# Editing an antibody against the ParE toxin

A phenylalanine on the first helix of ParE, a plasmid stabilization system protein from Gammaproteobacteria, lay amid the largely charged surface addressed by this antibody Fv. Every structure and effect described here was predicted, and no binding measurements were used.

Target: MRLKFTHESFNDLVRLREFIAEKNPSAAEKYARKLMSTIQNLIINPELGKILDEKPDVRELVAGNYIVRYSLRGDIIYILKVWHGKEYR

Starting antibody: VH: EVQLVESGGGLVKPGGSLKLSCAASGFTFSDYAMSWVRQTPEKRLEWVAMIDEDGDNKYYPDSVKGRFTISRDNAKNTLYLQMSSLRSEDTAMYYCARYRLFTMFDYWGQGTLVTVSS VL: DIQMTQSPASQSASLGESVTITCLASQTDYVAVAWYQQKPGKSPQLLIYANDKLHDGVPSRFSGSGSGTKFSFKISSLQAEDFVSYYCQQTLEEPYTFGGGTKLEIK

Predicted structure:
């Protein structure tokens, strides 16, 4: 399995890192690495996320405070969207 | 102020070895992945090595894999590139660069010149 | 490996004009790019990252855009210091390959 990012999901990751970087650039880098490592675990466990009822090709992984929306297409894992759970409160 | 200062370049014969150093200051060195990027006489830029913050993971393109070794000493705020089995096509200006995930190389040193010539 | 085809290799323009430099990625999937400026005798400096985001301290006359595999870098209202070289880089996957560069020359 290989990971691929969309334009939206890549921008999501940049946005999430930059939010922390306004206060502490070093903490933002550590945060970004941890989030990426969590996403990369899908290479080993591609079906870890739950299938969405309304979109059977789409899965969501909840990892701590973060939600990763992704799709499996052959041997490729497409990361579609990433957000913090509090962004929709 | 972020500063990266490379040293150790010079003239070396084909098949020879050379070790480059990069002294870092103005940031917490151990919090950042670091990279080496070279620029050939034809002005082409090539990524040649990357090392994570702890030094546990090292990455190379096929063109230098097995010949170059990146390393770091976080206690000395220093990045290294050990080059061996040097070829004429390795002649380049070698830059030390700070890596940020999703941004790539936000700060570069001034470079050190490596010339591989008979 | 993703190859980046940067064009043009050189371009002439006058002060106050706008120019656009293009990079094409060799694959059909989404690619993320960065843009660098290099003055003679100096190292490259980051201008644009993540396709369209200005690095801190970069003047707003510099911009990036693009989607898929085609990416553009634009300089509006050219200043004398802008007549130097520019490089794109794909930033998605190793090896992180660069475009061939564009030298911008004053007319």

Residues were numbered sequentially along each chain. Each step was compared with the parent sequence, meaning the best design up to that point.

## Step 1: light-chain Asp29→Glu, Tyr30→Phe and Lys53→Arg

Together, these conservative edits in CDR-L1 and CDR-L2 were expected to enhance affinity. Asp29 had only grazed target Lys4 and Tyr78, whereas the longer glutamate formed a salt bridge with the lysine and a hydrogen bond with the tyrosine. Phe30 still packed against target Thr6 and His7 but exchanged Phe5 for Phe10. Arg53, like the lysine before it, rested on target Val14. The edits shared the credit, and all entered the parent sequence.

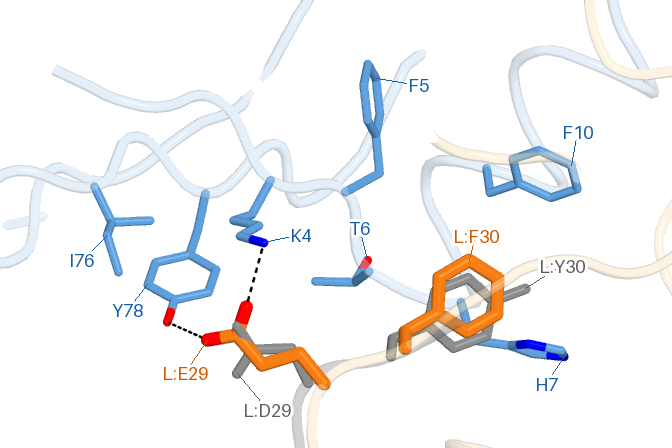
Light-chain Tyr30→Phe and Asp29→Glu near target Lys4, His7, Phe10 and Tyr78, with old side chains gray, new ones orange and target residues blue. Here and below, any dashes link polar atoms that lie close in one sampled model; the text follows the consensus of the predictions, so the two can differ.

## Step 2: light-chain Arg53→Thr

Threonine at this CDR-L2 position was expected to reduce affinity. It made no steady contact where arginine had packed on target Val14, and light-chain Ala50 also lost touch with that valine. The position seemed to need a long side chain, and arginine stayed.

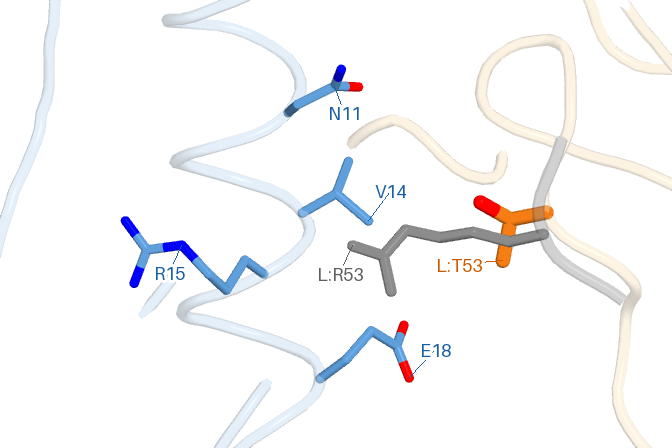
Light-chain Arg53→Thr with target Asn11, Val14, Arg15 and Glu18.

## Step 3: heavy-chain Thr103→Ile

Predicted affinity was about the same with isoleucine in this part of CDR-H3. Nonpolar packing on target Arg17 replaced the threonine's hydrogen bond to it, while target Glu18 switched its salt bridge from heavy-chain Arg100 to light-chain Arg53. These exchanges may have balanced out, and the parent sequence kept threonine.

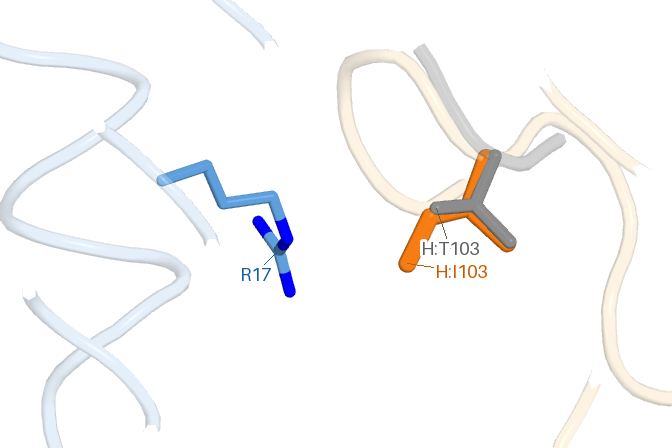
Heavy-chain Thr103→Ile beside target Arg17.

## Step 4: heavy-chain Leu101→Thr

This smaller, polar CDR-H3 residue was expected to enhance affinity. Leucine had packed on target Ala32, Arg33 and Met36, with backbone hydrogen bonds to Arg17 and Glu29. Threonine kept those bonds and the Ala32 contact, and added a side-chain hydrogen bond to Glu29. A hydroxyl facing the carboxylate apparently outweighed the lost packing, although light-chain Arg53 also took over the salt bridge to target Glu18. Thr101 was carried forward.

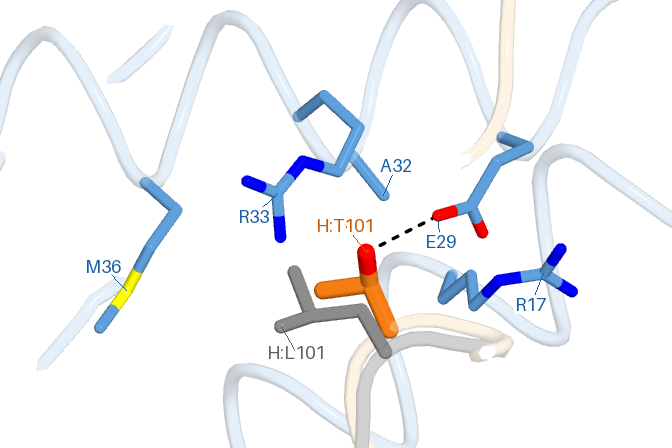
Heavy-chain Leu101→Thr among target Arg17, Glu29, Ala32, Arg33 and Met36.

## Step 5: heavy-chain Tyr99→Pro

A reduction in affinity was expected from proline in CDR-H3. The tyrosine had only brushed target Glu29 and Arg33, so direct contacts explained little. Proline's constrained backbone may have altered the loop: heavy-chain Arg100 stopped packing on target Arg17, and light-chain Arg53 lost target Glu18. The edit was dropped.

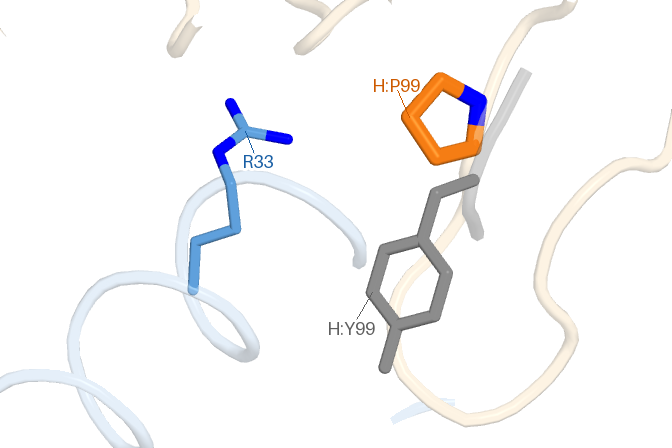
Heavy-chain Tyr99→Pro near target Arg33.

## Step 6: heavy-chain Asp52→Lys, Thr101→Asp and Phe102→Tyr

This combination in CDR-H2 and CDR-H3 was expected to reduce affinity sharply. Lys52 lost the aspartate's faint contact with target Arg33. Asp101 formed a salt bridge with that arginine but gave up the hydrogen bonds to target Glu29. Tyr102 kept target Leu13, Ala32 and Met36, trading Val14 and Arg17 for Phe10. This step could not apportion the loss, and none of its edits was kept.

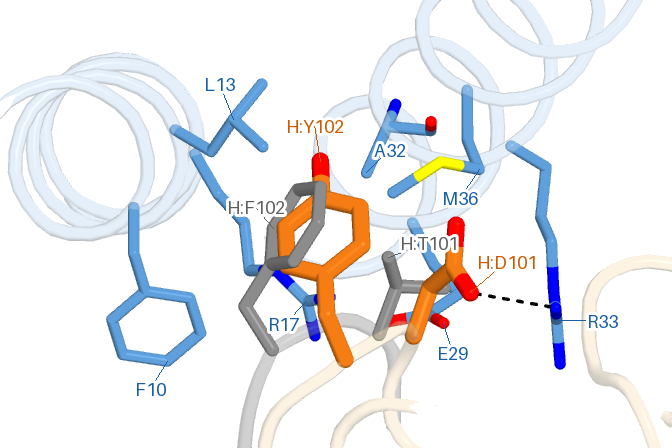
Heavy-chain Phe102→Tyr and Thr101→Asp with target Phe10, Leu13, Glu29, Arg33 and Met36.

## Step 7: heavy-chain Arg100→Tyr

Tyrosine here was expected to leave affinity essentially unchanged. The CDR-H3 arginine had packed on target Arg17 despite their like charges. Tyrosine preserved that packing, added target Glu29 and hydrogen-bonded to the backbone of target Pro25. The contacts looked more favorable but did not account for the neutral result, and Arg100 remained.

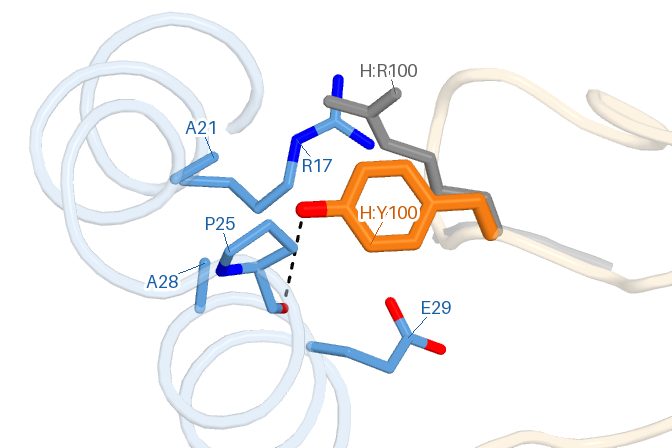
Heavy-chain Arg100→Tyr with target Arg17, Pro25 and Glu29.

## Step 8: heavy-chain Tyr32→Asn

Replacing this CDR-H1 ring was expected to reduce affinity. Tyrosine had packed against target Glu29, which asparagine scarcely reached, and heavy-chain Arg100 shifted its packing from target Arg17 to Glu29. The ring probably filled space that a short amide could not, and it was retained.

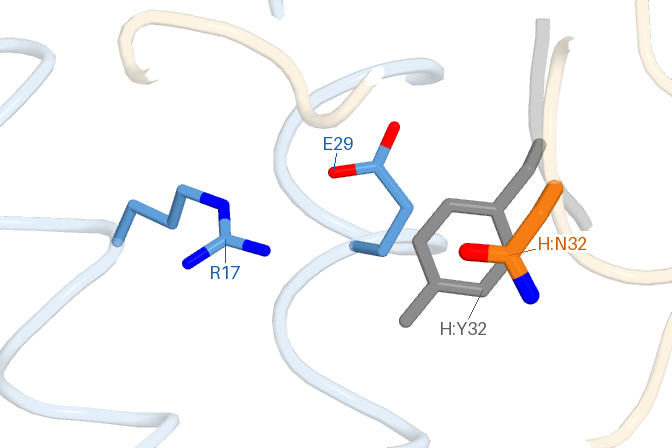
Heavy-chain Tyr32→Asn near target Arg17 and Glu29.

## Step 9: heavy-chain Ala33→Gly

Removing the neighboring methyl group was also expected to reduce affinity. Alanine's marginal contact with target Arg33 disappeared, as did the packing of light-chain Arg53 on target Glu18. Such small changes were an incomplete explanation, and glycine may also have loosened CDR-H1. Alanine stayed.

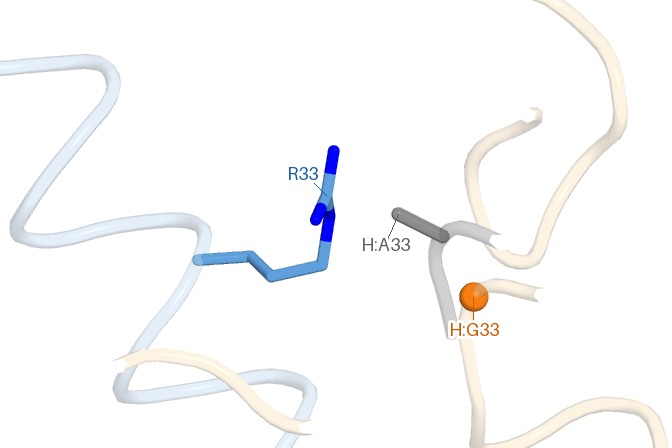
Heavy-chain Ala33→Gly near target Arg33.

## Step 10: heavy-chain Thr101→Asp

On its own, this CDR-H3 edit was expected to reduce affinity greatly. Aspartate kept the backbone hydrogen bond to target Arg17 but lost the bonds to Glu29 and the packing on Ala32. Leucine had been tolerated here and threonine preferred, so placing a negative charge beside Glu29 was the likely problem. The edit was discarded, and it may explain much of the loss in step 6.

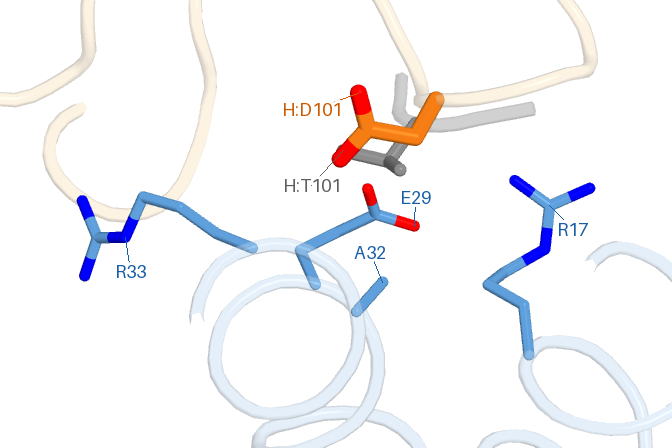
Heavy-chain Thr101→Asp with target Arg17, Glu29, Ala32 and Arg33.

## Step 11: light-chain Phe30→Ile

Isoleucine in CDR-L1 was expected to reduce affinity. It packed on target Phe5 instead of His7 and Phe10, and the light chain also lost contacts with target Val14 and Glu18. A flat aromatic ring seemed to suit His7 and Phe10 better than a branched aliphatic group, so Phe30 was kept.

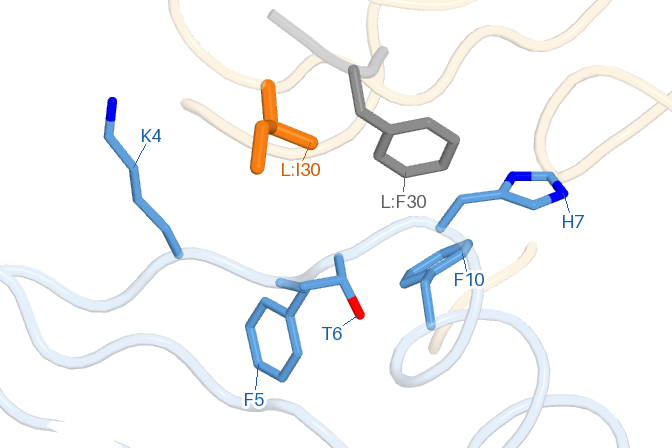
Light-chain Phe30→Ile with target Phe5, His7 and Phe10.

## Step 12: heavy-chain Asp52→Glu with light-chain Phe30→Asn and Ala32→Leu

A large reduction in affinity was expected from these edits. Heavy-chain Glu52 reached far enough to form a salt bridge with target Arg33, but light-chain Asn30 left His7 and Phe10 and only skimmed target residues 3 to 5. Light-chain Leu32 packed on Phe10, as alanine had, and the antibody's pose shifted. Losing the ring and adding bulk nearby could both have contributed. The parent sequence stood.

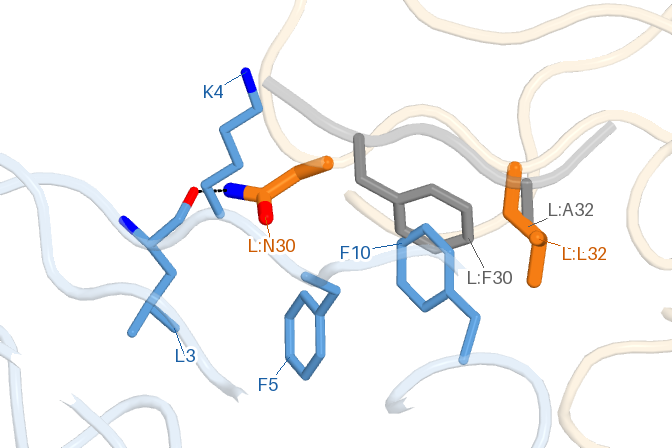
Light-chain Phe30→Asn and Ala32→Leu with target Leu3, Lys4, Phe5 and Phe10, the old binder laid onto the new pose.

## Step 13: heavy-chain Glu53→Asp with light-chain Phe30→Leu and Leu92→Phe

This set was expected to reduce affinity. Heavy-chain Asp53 preserved the salt bridge to target Arg33, and light-chain Phe92 packed on target Phe5 and Phe10 where leucine had hardly touched Phe10. However, light-chain Leu30 made no steady contact, and light-chain Arg53 lost target Glu18. The missing ring at position 30 was a plausible cause, given step 11. All three edits were dropped.

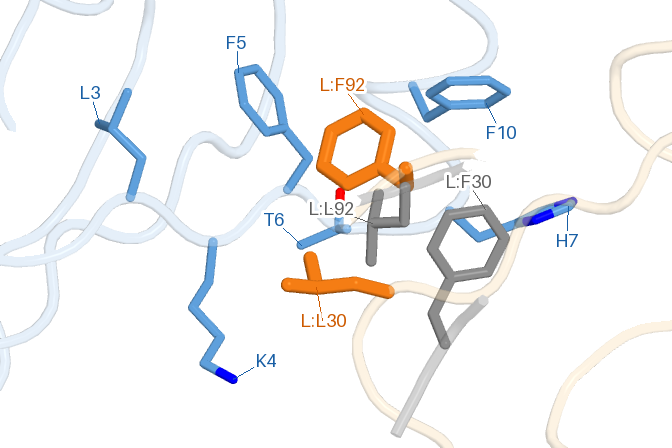
Light-chain Phe30→Leu and Leu92→Phe with target Phe5, His7 and Phe10.

## Step 14: heavy-chain Glu53→His

Histidine in CDR-H2 was expected to enhance affinity. It still packed on target Arg33, with a hydrogen bond in place of the salt bridge, and heavy-chain Asp31 gained a salt bridge and a backbone hydrogen bond to that arginine. In the starting design, Glu53 had sat close to target Glu29, so removing its charge may also have eased repulsion. His53 joined the parent sequence.

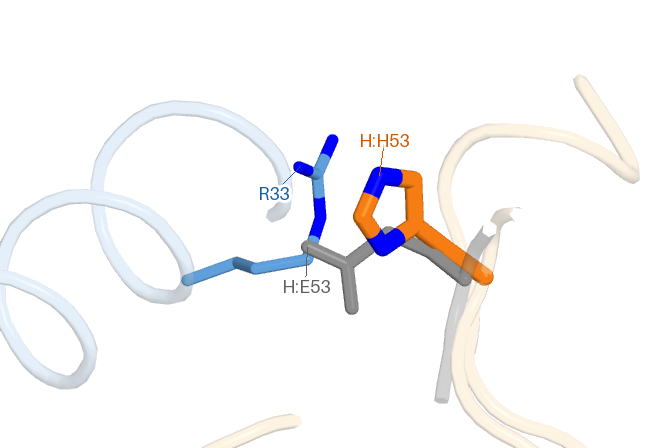
Heavy-chain Glu53→His beside target Arg33.

## Step 15: heavy-chain Arg100→Tyr with light-chain Tyr49→Asn and Asn51→Leu

These edits were expected to reduce affinity markedly. Heavy-chain Tyr100 packed on and hydrogen-bonded to target Arg17. In the light chain, framework position 49 lost its hydrogen bond to target Glu18, while Leu51 packed on Val14 instead of lying near His7. The pose shifted, and heavy-chain Asp31 and His53 lost their bonds to target Arg33. Because Tyr100 alone had been neutral in an earlier parent sequence, suspicion fell on the light-chain pair. Nothing was carried forward.

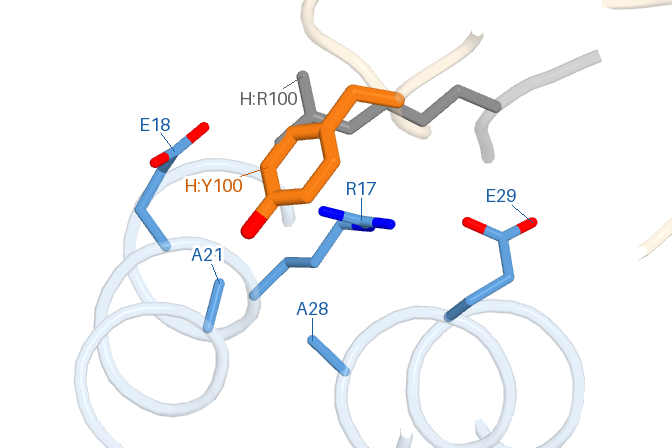
Heavy-chain Arg100→Tyr with target Arg17, Glu18 and Glu29.

## Step 16: light-chain Ala32→Pro, Asn51→Ile and Leu92→Tyr

Spread across the light-chain CDRs, these edits were expected to enhance affinity. Pro32 maintained the packing on target Phe10, and Ile51 packed on His7, which asparagine had only grazed. Tyr92 moved from Phe10 to Phe5, packing on it and hydrogen-bonding to its backbone. Closer coverage of these aromatic residues probably helped, though no edit was tested alone. All were adopted.

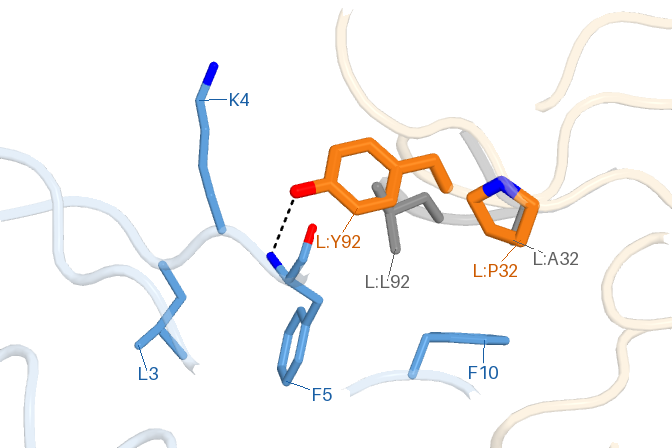
Light-chain Leu92→Tyr and Ala32→Pro with target Lys4, Phe5 and Phe10.

## Step 17: heavy-chain Asp31→Pro and Tyr32→Gly with light-chain Arg53→Lys

Affinity was expected to be reduced by this combination. Heavy-chain Pro31 kept the backbone hydrogen bond to target Arg33 and added packing on Lys30, but Gly32 barely reached Glu29. Light-chain Lys53 lost both Val14 and the Glu18 salt bridge. The losses echoed steps 8 and 2, and the edits were not kept.

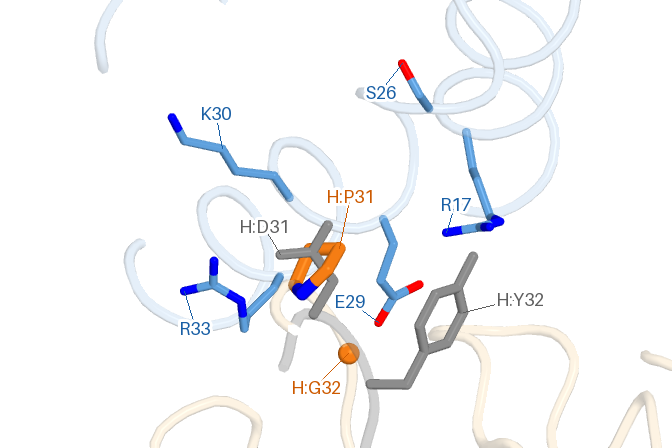
Heavy-chain Asp31→Pro and Tyr32→Gly with target Glu29, Lys30 and Arg33.

## The final design

The best design overall came from step 16. It had a confidently modelled interface and was expected to bind far more tightly than the start. It carried heavy-chain His53 and Thr101, and light-chain Glu29, Phe30, Pro32, Ile51, Arg53 and Tyr92.

Final antibody: VH: EVQLVESGGGLVKPGGSLKLSCAASGFTFSDYAMSWVRQTPEKRLEWVAMIDHDGDNKYYPDSVKGRFTISRDNAKNTLYLQMSSLRSEDTAMYYCARYRTFTMFDYWGQGTLVTVSS VL: DIQMTQSPASQSASLGESVTITCLASQTEFVPVAWYQQKPGKSPQLLIYAIDRLHDGVPSRFSGSGSGTKFSFKISSLQAEDFVSYYCQQTYEEPYTFGGGTKLEIK

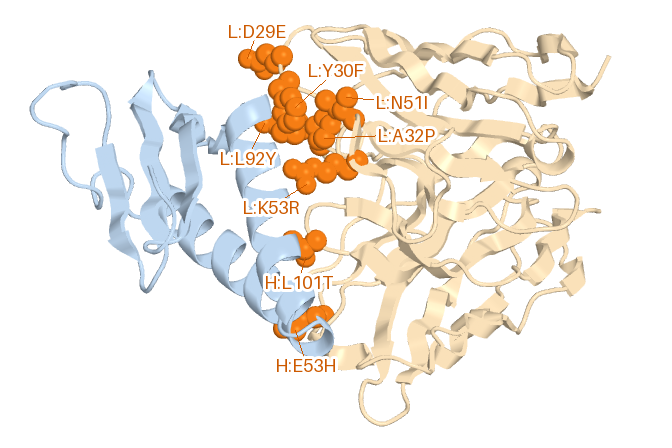
The final complex, with the target pale blue, the antibody pale orange and side chains that differ from the start as orange spheres.

## What the predictions favored for ParE

Around target Phe5, His7 and Phe10, the predictions favored an aromatic ring at light-chain position 30, supported by Pro32, Ile51 and Tyr92 as a group. Nearby charges were met by long light-chain residues, with Glu29 reaching target Lys4, and Arg53 and Tyr49 reaching target Glu18.

In the heavy chain, Phe102 covered the nonpolar patch of target Leu13, Val14, Ala32 and Met36, although it was never varied alone. Target Glu29 was best served by a neutral hydrogen-bond donor at position 101 and a ring at 32, and target Arg33 by histidine at 53. Positions 100 and 103 each tolerated a change in chemistry.

The predictions argued against a negative charge at heavy-chain 101, proline at heavy-chain 99, glycine at heavy-chain 33, and short side chains at heavy-chain 32 or light-chain 53. Every design lacking the ring at light-chain 30 was expected to bind more weakly than its parent sequence, even when it gained a salt bridge elsewhere.